Scientist: The target is the protein component of ribonuclease P, the enzyme that trims tRNA precursors, from Chloroflexota. The site combines a helix face with neighbouring loops and the end of a strand. The binder is a nanobody, numbered sequentially rather than by an antibody scheme.

The target sequence is: MIVMRRQNDFRRVRHSGRSWVHPLAVLQIIKNSRSYSRIGFVASRHVGNAVKRNRVKRLMREAFHHHESNILDGWDLLLIARPTLGNCNVDDVISAVYYLLSQSALLINSGTENSR

The starting nanobody is: QVQLQESGGGLVQAGGSLRLSCTTSGRTDSIKAISWFRQAPGEEREFVGAIFLLGDITYYADSVKGRFTISRDNAKNTFYLQMNSLKTEDTAVYYCAAKKGYAVLRVRSMNYWGQGTQVTVSS

Predicted complex (target, then binder):
């Protein structure tokens, strides 16, 4: 899975994608024309200072990596931290990512819980 | 310490409705979510749905989606499971459980459990 880094890609997903909400994060998705999926991580100034935003992005990347092999191909995904995420441990974020992927129907094996 | 008390179980005809209640008491300030689980005879306890207290965001198992609704009454410290269009396969003991975090799908992740209430759906 490829990390999106271009602002135009972020704008497209945020503008035209569908959204699902969790207390810790929002997931936005849109179908792409590739044989693989791409992921972007967003932590705005509402999350906190640069140190906090970097920590939040690290948590989201780690949690997303936990589920990465169970995600359908052909989608552009944007995972947007809510301020509450900065106060959570990685296990909470792993569960949040699973919830969002399940709700958006992106899981290959939708019956599998976070198996920790 | 958190206490959970389920009520509202009973016998109901297929196609009917029933509302379960889960009343919480004790030191509830750390609770982030309430989940409902159910267990049919000879089966493992399975996830039914959950409500996250921040924003009242709900999540349901596919088998009950569109038929069951979770809500709460903050003034009464009570959570509800509204069960509509009941089927015989919904027959089970229903449990509410409380979680101090956001991992709500697994039985082993829950911090506190109620005693359960029986729901029987007759054909």
């Amino acid at each position: 899975m490829i990390v999106m880094r271009r602002q135009n890609d972020f704008r497209r997903v945020r503008h035209s994608g569908r959204s699902w909400v969790h207390p810790l994060a929002v997931l936005q998705i849109i179908k792409n024309s590739r044989s693989y999926s791409r992921i972007g991580f967003v932590a705005s100034r509402h999350v906190g200072n640069a140190v906090k935003r970097n920590r939040v992005k690290r948590l989201m990347r780690e949690a997303f990596h936990h589920h990465e092999s169970n995600i359908l191909d052909g989608w552009d995904l944007l995972l947007i931290a809510r301020p509450t995420l900065g106060n959570c441990n990685v296990d909470d974020v792993i569960s949040a990512v699973y919830y969002l992927l399940s709700q958006s129907a992106l899981l290959i094996n939708s019956g599998t819980e976070n198996s920790r | 310490q958190v206490q959970l008390q389920e009520s509202g179980g009973g016998l109901v005809q297929a196609g009917g409705s029933l509302r379960l209640s889960c009343t919480t008491s004790g030191r509830t300030d750390s609770i982030k979510a309430i989940s409902w689980f159910r267990q049919a005879p000879g089966e493992e306890r399975e996830f039914v749905g959950a409500i996250f207290l921040l924003g009242d965001i709900t999540y349901y198992a596919d088998s009950v989606k569109g038929r069951f609704t979770i809500s709460r009454d903050n003034a009464k410290n009570t959570f509800y499971l509204q069960m509509n269009s009941l089927k015989t396969e919904d027959t089970a003991v229903y449990y509410c459980a409380a979680k101090k975090g956001y991992a709500v799908l697994r039985v082993r992740s829950m911090n506190y459990w109620g005693q359960g209430t029986q729901v029987t759906v007759s054909s």

How do they meet?

Colleague: All the structures and binding outcomes here are computed, and none has been measured. In the binder's CDR2 loop, F52, L54, I57 and Y59 cover a patch formed by target V21, H22, P23 and Y99. In CDR3, Y102 lies against target H22, P23, L24, C88 and D92, while binder L105 and R106 reach toward the target's C-terminus.

Scientist: Does the A103N variant improve binding?

Colleague: No, predicted binding is neither better nor worse. Binder A103 only grazes target D92 and S95. Asparagine could offer hydrogen bonds, but its placement is too uncertain to show any. The starting sequence remains the working design.

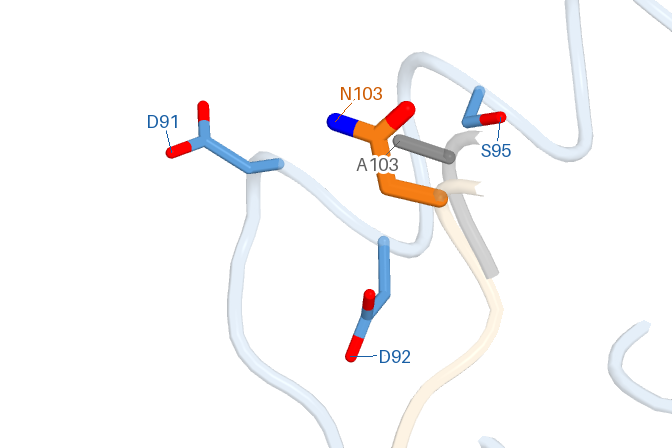
A103N is shown near target D91, D92 and S95, with the old side chain gray, the new one orange and target residues blue. In every panel, a dashed line is a polar contact in that particular model; a bond that most other predictions lack is treated as absent in the text.

Scientist: Could you say whether I57L with L105V is favourable?

Colleague: It is predicted to be unfavourable, so neither stays. Binder I57 rests on target V21, H22, P23 and Y99, and L105 on target Y98 and E113. Both substitutions stay hydrophobic but alter branching, which may spoil the fit. No reliable pose shows which matters.

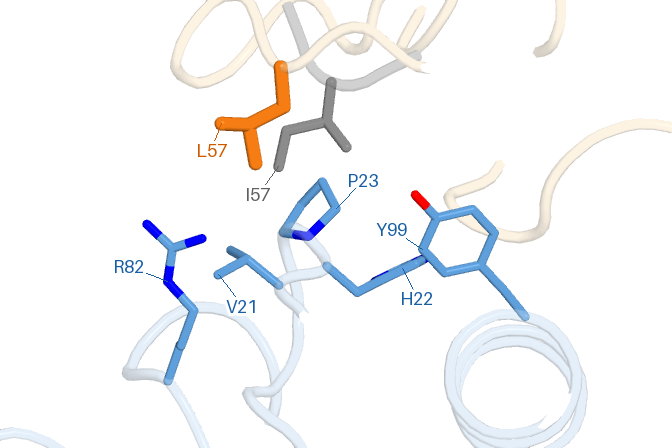
I57L is shown with target V21, H22, P23, R82 and Y99.

Scientist: What do you predict for target engagement with I57F and R106L?

Colleague: Probably weaker engagement, and both are dropped. An aromatic ring may crowd the patch around target P23, while leucine removes a charged side chain that lies against target S115. Without a dependable structure, both explanations are guesses.

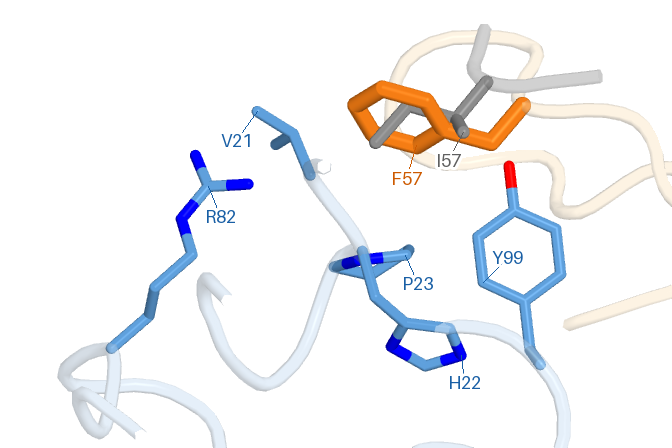
I57F is shown with target V21, H22, P23, R82 and Y99.

Scientist: What happens if we go with A103W and L105I?

Colleague: Predicted binding gets weaker, so the working design stands. Tryptophan may be too bulky beside target D92 and S95, or isoleucine may fit target Y98 and E113 less well than leucine. The variant's own contacts are uncertain.

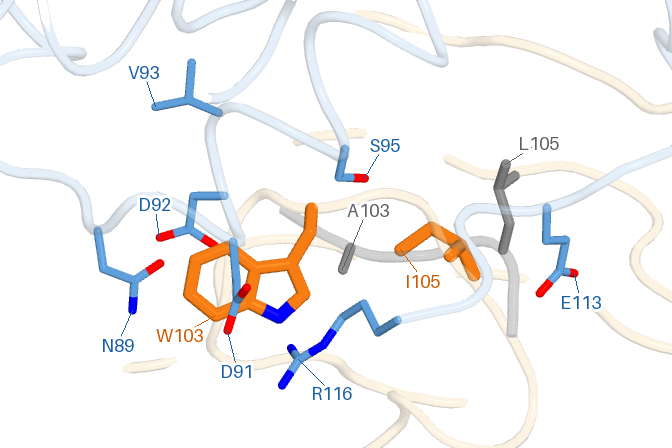
A103W and L105I are laid onto the earlier pose near target D92, S95 and E113.

Scientist: Does R106K strengthen binding?

Colleague: No, computed binding stays about the same. Binder R106 leans on target S115. Lysine is also long and positive, which may explain the tie, though its position is unresolved. Arginine stays.

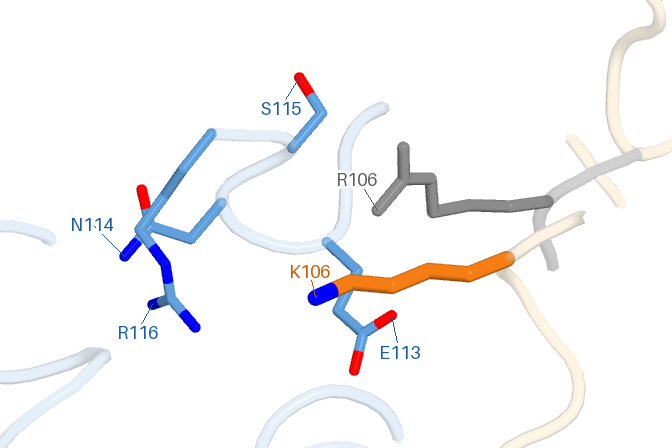
R106K is shown beside target E113, N114, S115 and R116.

Scientist: Is the variant with L54E and R106T an improvement?

Colleague: Yes, a predicted improvement, and it becomes the working design. Binder E54 still rests on target P23, while the shorter T106 only brushes target S115. Binder V104 now meets target S95, and new backbone hydrogen bonds join that pair and link binder L105 to target Y99. Binder F52, Y102 and L105 lose contacts with target H22, S95 and Y98, respectively. CDR3 may be settling differently, but neither substitution can be credited alone.

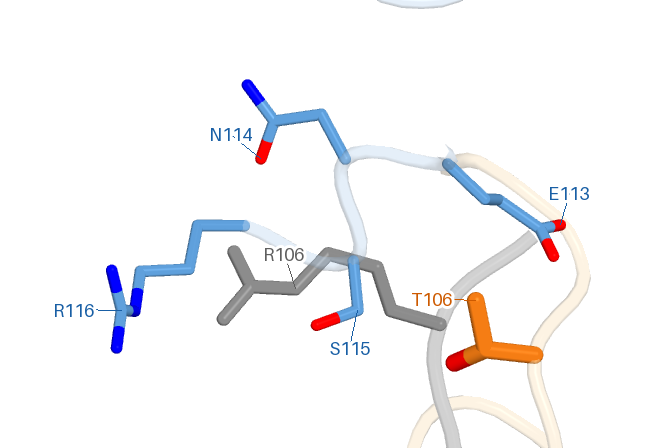
R106T is shown beside target E113, N114, S115 and R116.

Scientist: Are F52Y, A103T and T106R favourable together?

Colleague: Yes, favourable in the prediction, and all three are kept. The hydroxyl-bearing Y52 hydrogen-bonds to target H22. T103 replaces alanine's glancing contact with side-chain and backbone hydrogen bonds to target D92, and sits against target S95. The restored R106 meets target R116. The pose shifts, bringing binder I57 and L105 back against target Y99 and Y98, while V104 loses its hold on target S95. Hydroxyls suit histidine and aspartate partners, so the new bonds plausibly contribute.

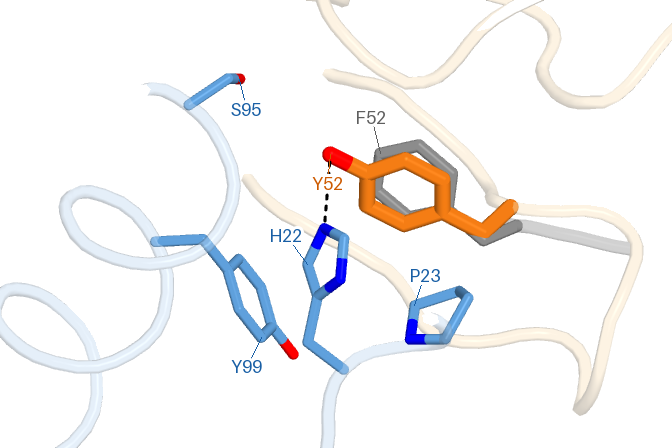
F52Y is shown with target H22, P23, S95 and Y99.

Scientist: Predict the consequence of Y52W, Y102W and T103R.

Colleague: Probably far weaker engagement, so none is kept. Together they remove the hydroxyls bonding to target H22 and D92, and enlarge the ring nestled against target L24, T84 and C88. No trustworthy pose emerges, and the three effects cannot be separated.

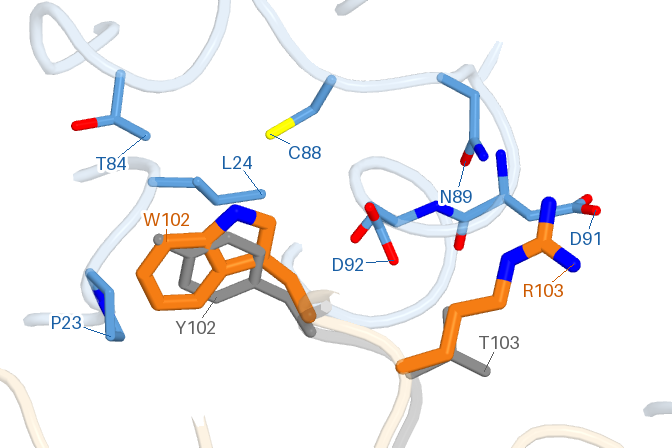
Y102W and T103R are laid onto the earlier pose near target P23, L24, T84, C88 and D92.

Scientist: What happens with Y102H alone?

Colleague: Modelled binding gets far weaker. Binder Y102 spans target H22, P23, L24, T84, C88 and D92. The smaller, more polar histidine probably fills that space poorly, although its placement is uncertain. Tyrosine stays.

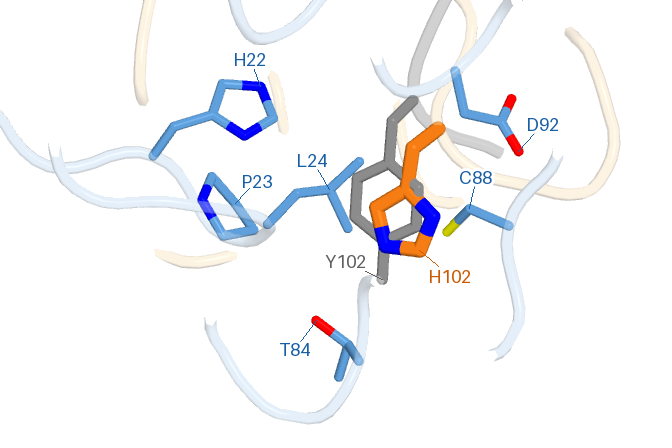
Y102H is shown among target H22, P23, L24, T84, C88 and D92.

Scientist: Does T103S strengthen binding?

Colleague: No, predicted binding gets far weaker, and threonine stays. Serine keeps a hydroxyl that could bond to target D92 but lacks threonine's methyl group. That methyl may pack against target S95 and help orient the hydroxyl, though there is no reliable structure to check.

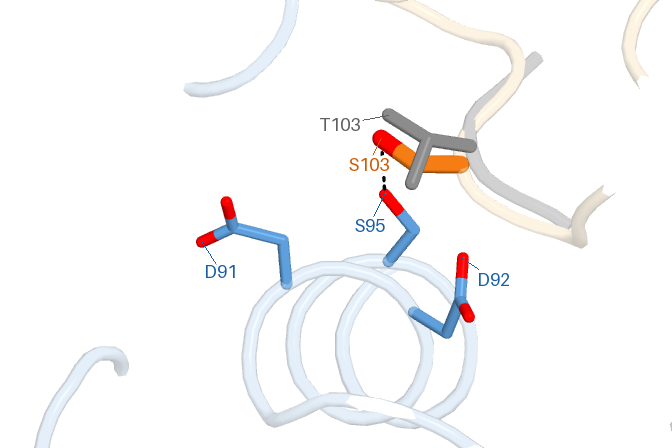
T103S is shown beside target D91, D92 and S95.

Scientist: Does the variant with T58M and L105D improve binding?

Colleague: Yes, it is a computed improvement, and both carry forward. Binder M58 retains the backbone hydrogen bond to target Y99. D105 gives up leucine's packing against target Y98 and E113 and merely skims target S95 and N114. Binder Y102 also loses its backbone bond to target S95. These contacts don't explain the gain.

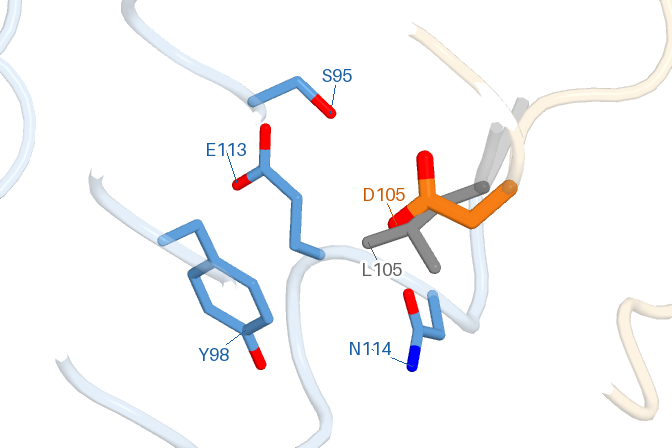
L105D is shown with target S95, Y98, E113 and N114.

Scientist: Would S109K with N111D be favourable?

Colleague: Yes, it is predicted to be, and both join the working design. Neither original residue touches the target steadily, nor does binder D111. K109 just reaches target D91, so attraction between opposite charges might help, but the contact is slight and the substitutions come as a pair.

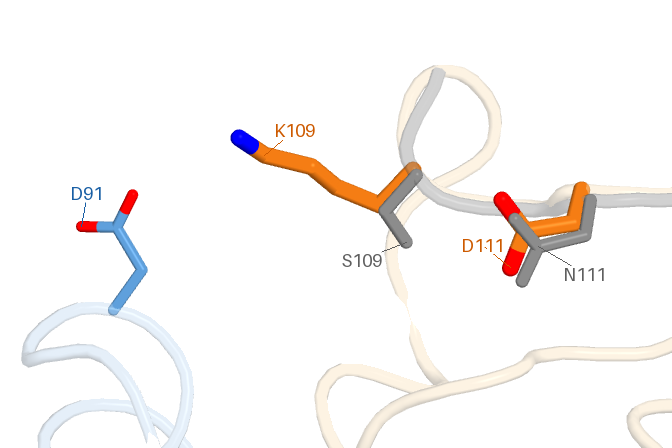
S109K and N111D are shown with target D91.

Scientist: What consequence do you expect from V104H and R106N?

Colleague: Probably far weaker engagement, so both are discarded. In the working design, V104 only grazes target S95 and R106 has no lasting contact, so lost contacts hardly explain it. The variant cannot be placed reliably; perhaps the substitutions disturb the shape of CDR3.

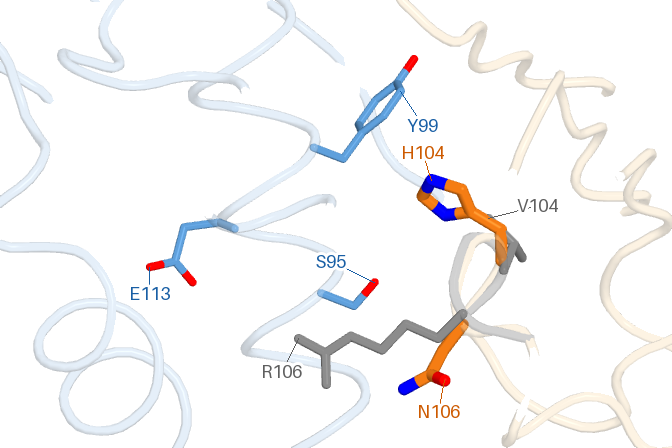
V104H and R106N are laid onto the earlier pose near target S95, Y99 and E113.

Scientist: What happens if we go with I57M and T103A?

Colleague: Predicted binding gets far weaker, and neither stays. Binder M57 still covers target V21, H22 and P23 but leaves Y99. A103 keeps the backbone bond to target D92, losing the side-chain bond and the packing against target S95. Binder E54 and M58 also lose their contacts with target P23 and Y99, though D105 gains a bond to target S95. Given the T103S result, losing threonine is a likely contributor.

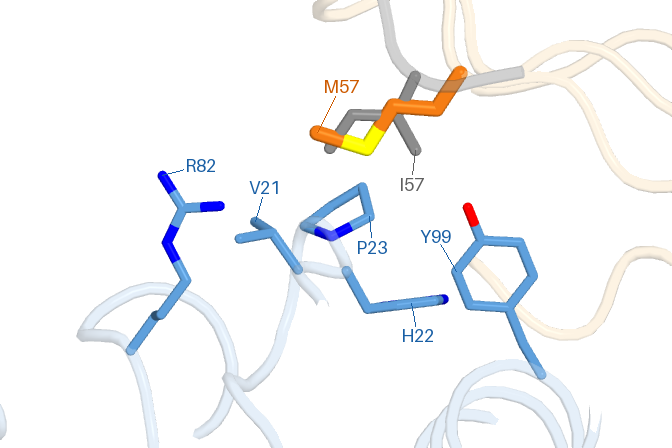
I57M is shown with target V21, H22, P23, R82 and Y99.

Scientist: Does Y52W by itself strengthen binding?

Colleague: Yes, it strengthens modelled binding and is kept. Binder W52 gives up the hydrogen bond to target H22 but lies across H22, P23 and now Y99. The broader ring apparently outweighs that loss, along with the loss of binder E54's salt bridge to target R82 and I57's contact with target Y99. This suggests that the earlier variant containing Y52W suffers mainly from Y102W or T103R, although the background differs.

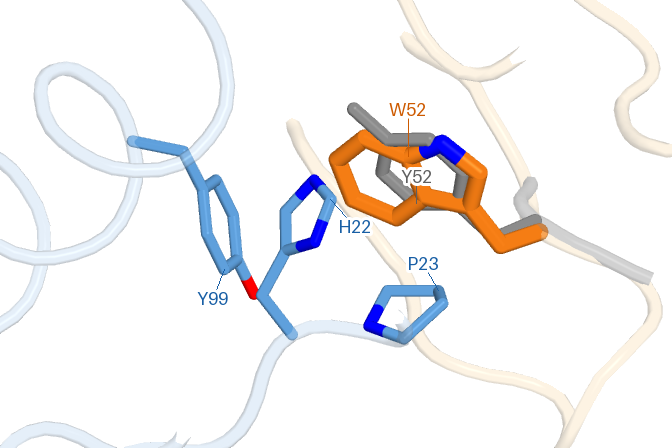
Y52W is shown with target H22, P23 and Y99.

Scientist: Is the D105S variant an improvement?

Colleague: No, expected binding is neither better nor worse. Binder D105 hardly reaches target N114, whereas serine hydrogen-bonds to target E113, and binder K109 gains a salt bridge to target D91. Such polar contacts may only repay the cost of displacing water. Aspartate stays.

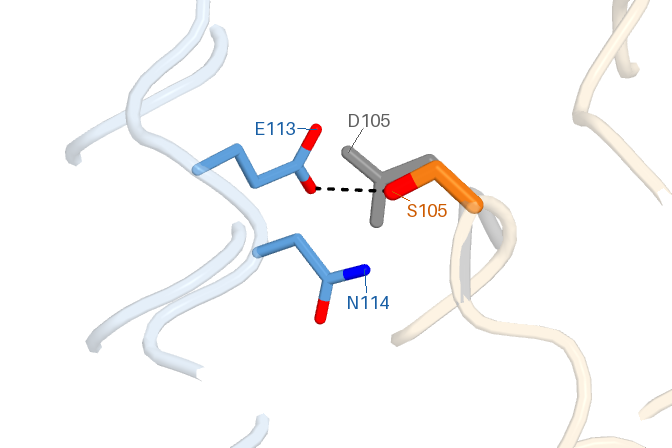
D105S is shown beside target E113 and N114.

Scientist: Which design comes out best overall?

Colleague: The one carrying F52W, L54E, T58M, A103T, L105D, S109K and N111D. It is predicted to bind far better than the start, with a confidently modelled interface.

Its sequence is: QVQLQESGGGLVQAGGSLRLSCTTSGRTDSIKAISWFRQAPGEEREFVGAIWLEGDIMYYADSVKGRFTISRDNAKNTFYLQMNSLKTEDTAVYYCAAKKGYTVDRVRKMDYWGQGTQVTVSS

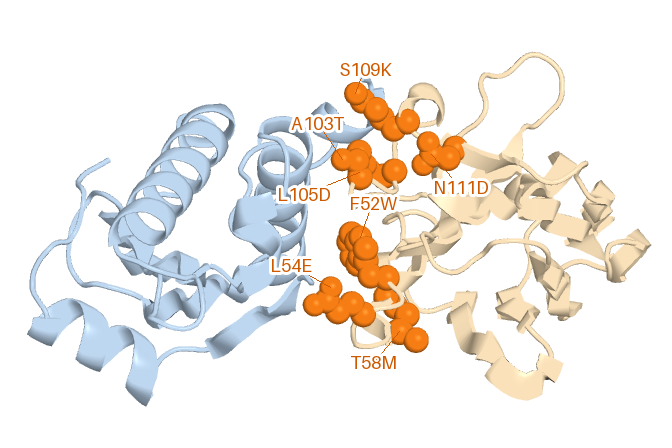
The final complex shows the target in pale blue and the binder in pale orange, with side chains that differ from the start as orange spheres.

Scientist: So what does this target want from a binder?

Colleague: The predictions favour broad packing over target V21, H22, P23 and Y99, supplied by a large aromatic at binder position 52, with I57 and Y59 alongside. In CDR3, they favour tyrosine at 102 against target P23, L24, T84, C88 and D92, and threonine at 103 to hydrogen-bond with target D92 and S95. Binder E54, M58, D105, K109 and D111 accompany gains, but only in combinations.

The clearest things to avoid are histidine at binder position 102 and serine at 103. Every variant replacing I57 also fares worse, as does V104H with R106N, though each involves two substitutions. The predictions favour close-fitting shapes at the centre of the site over extra polar contacts at its edge.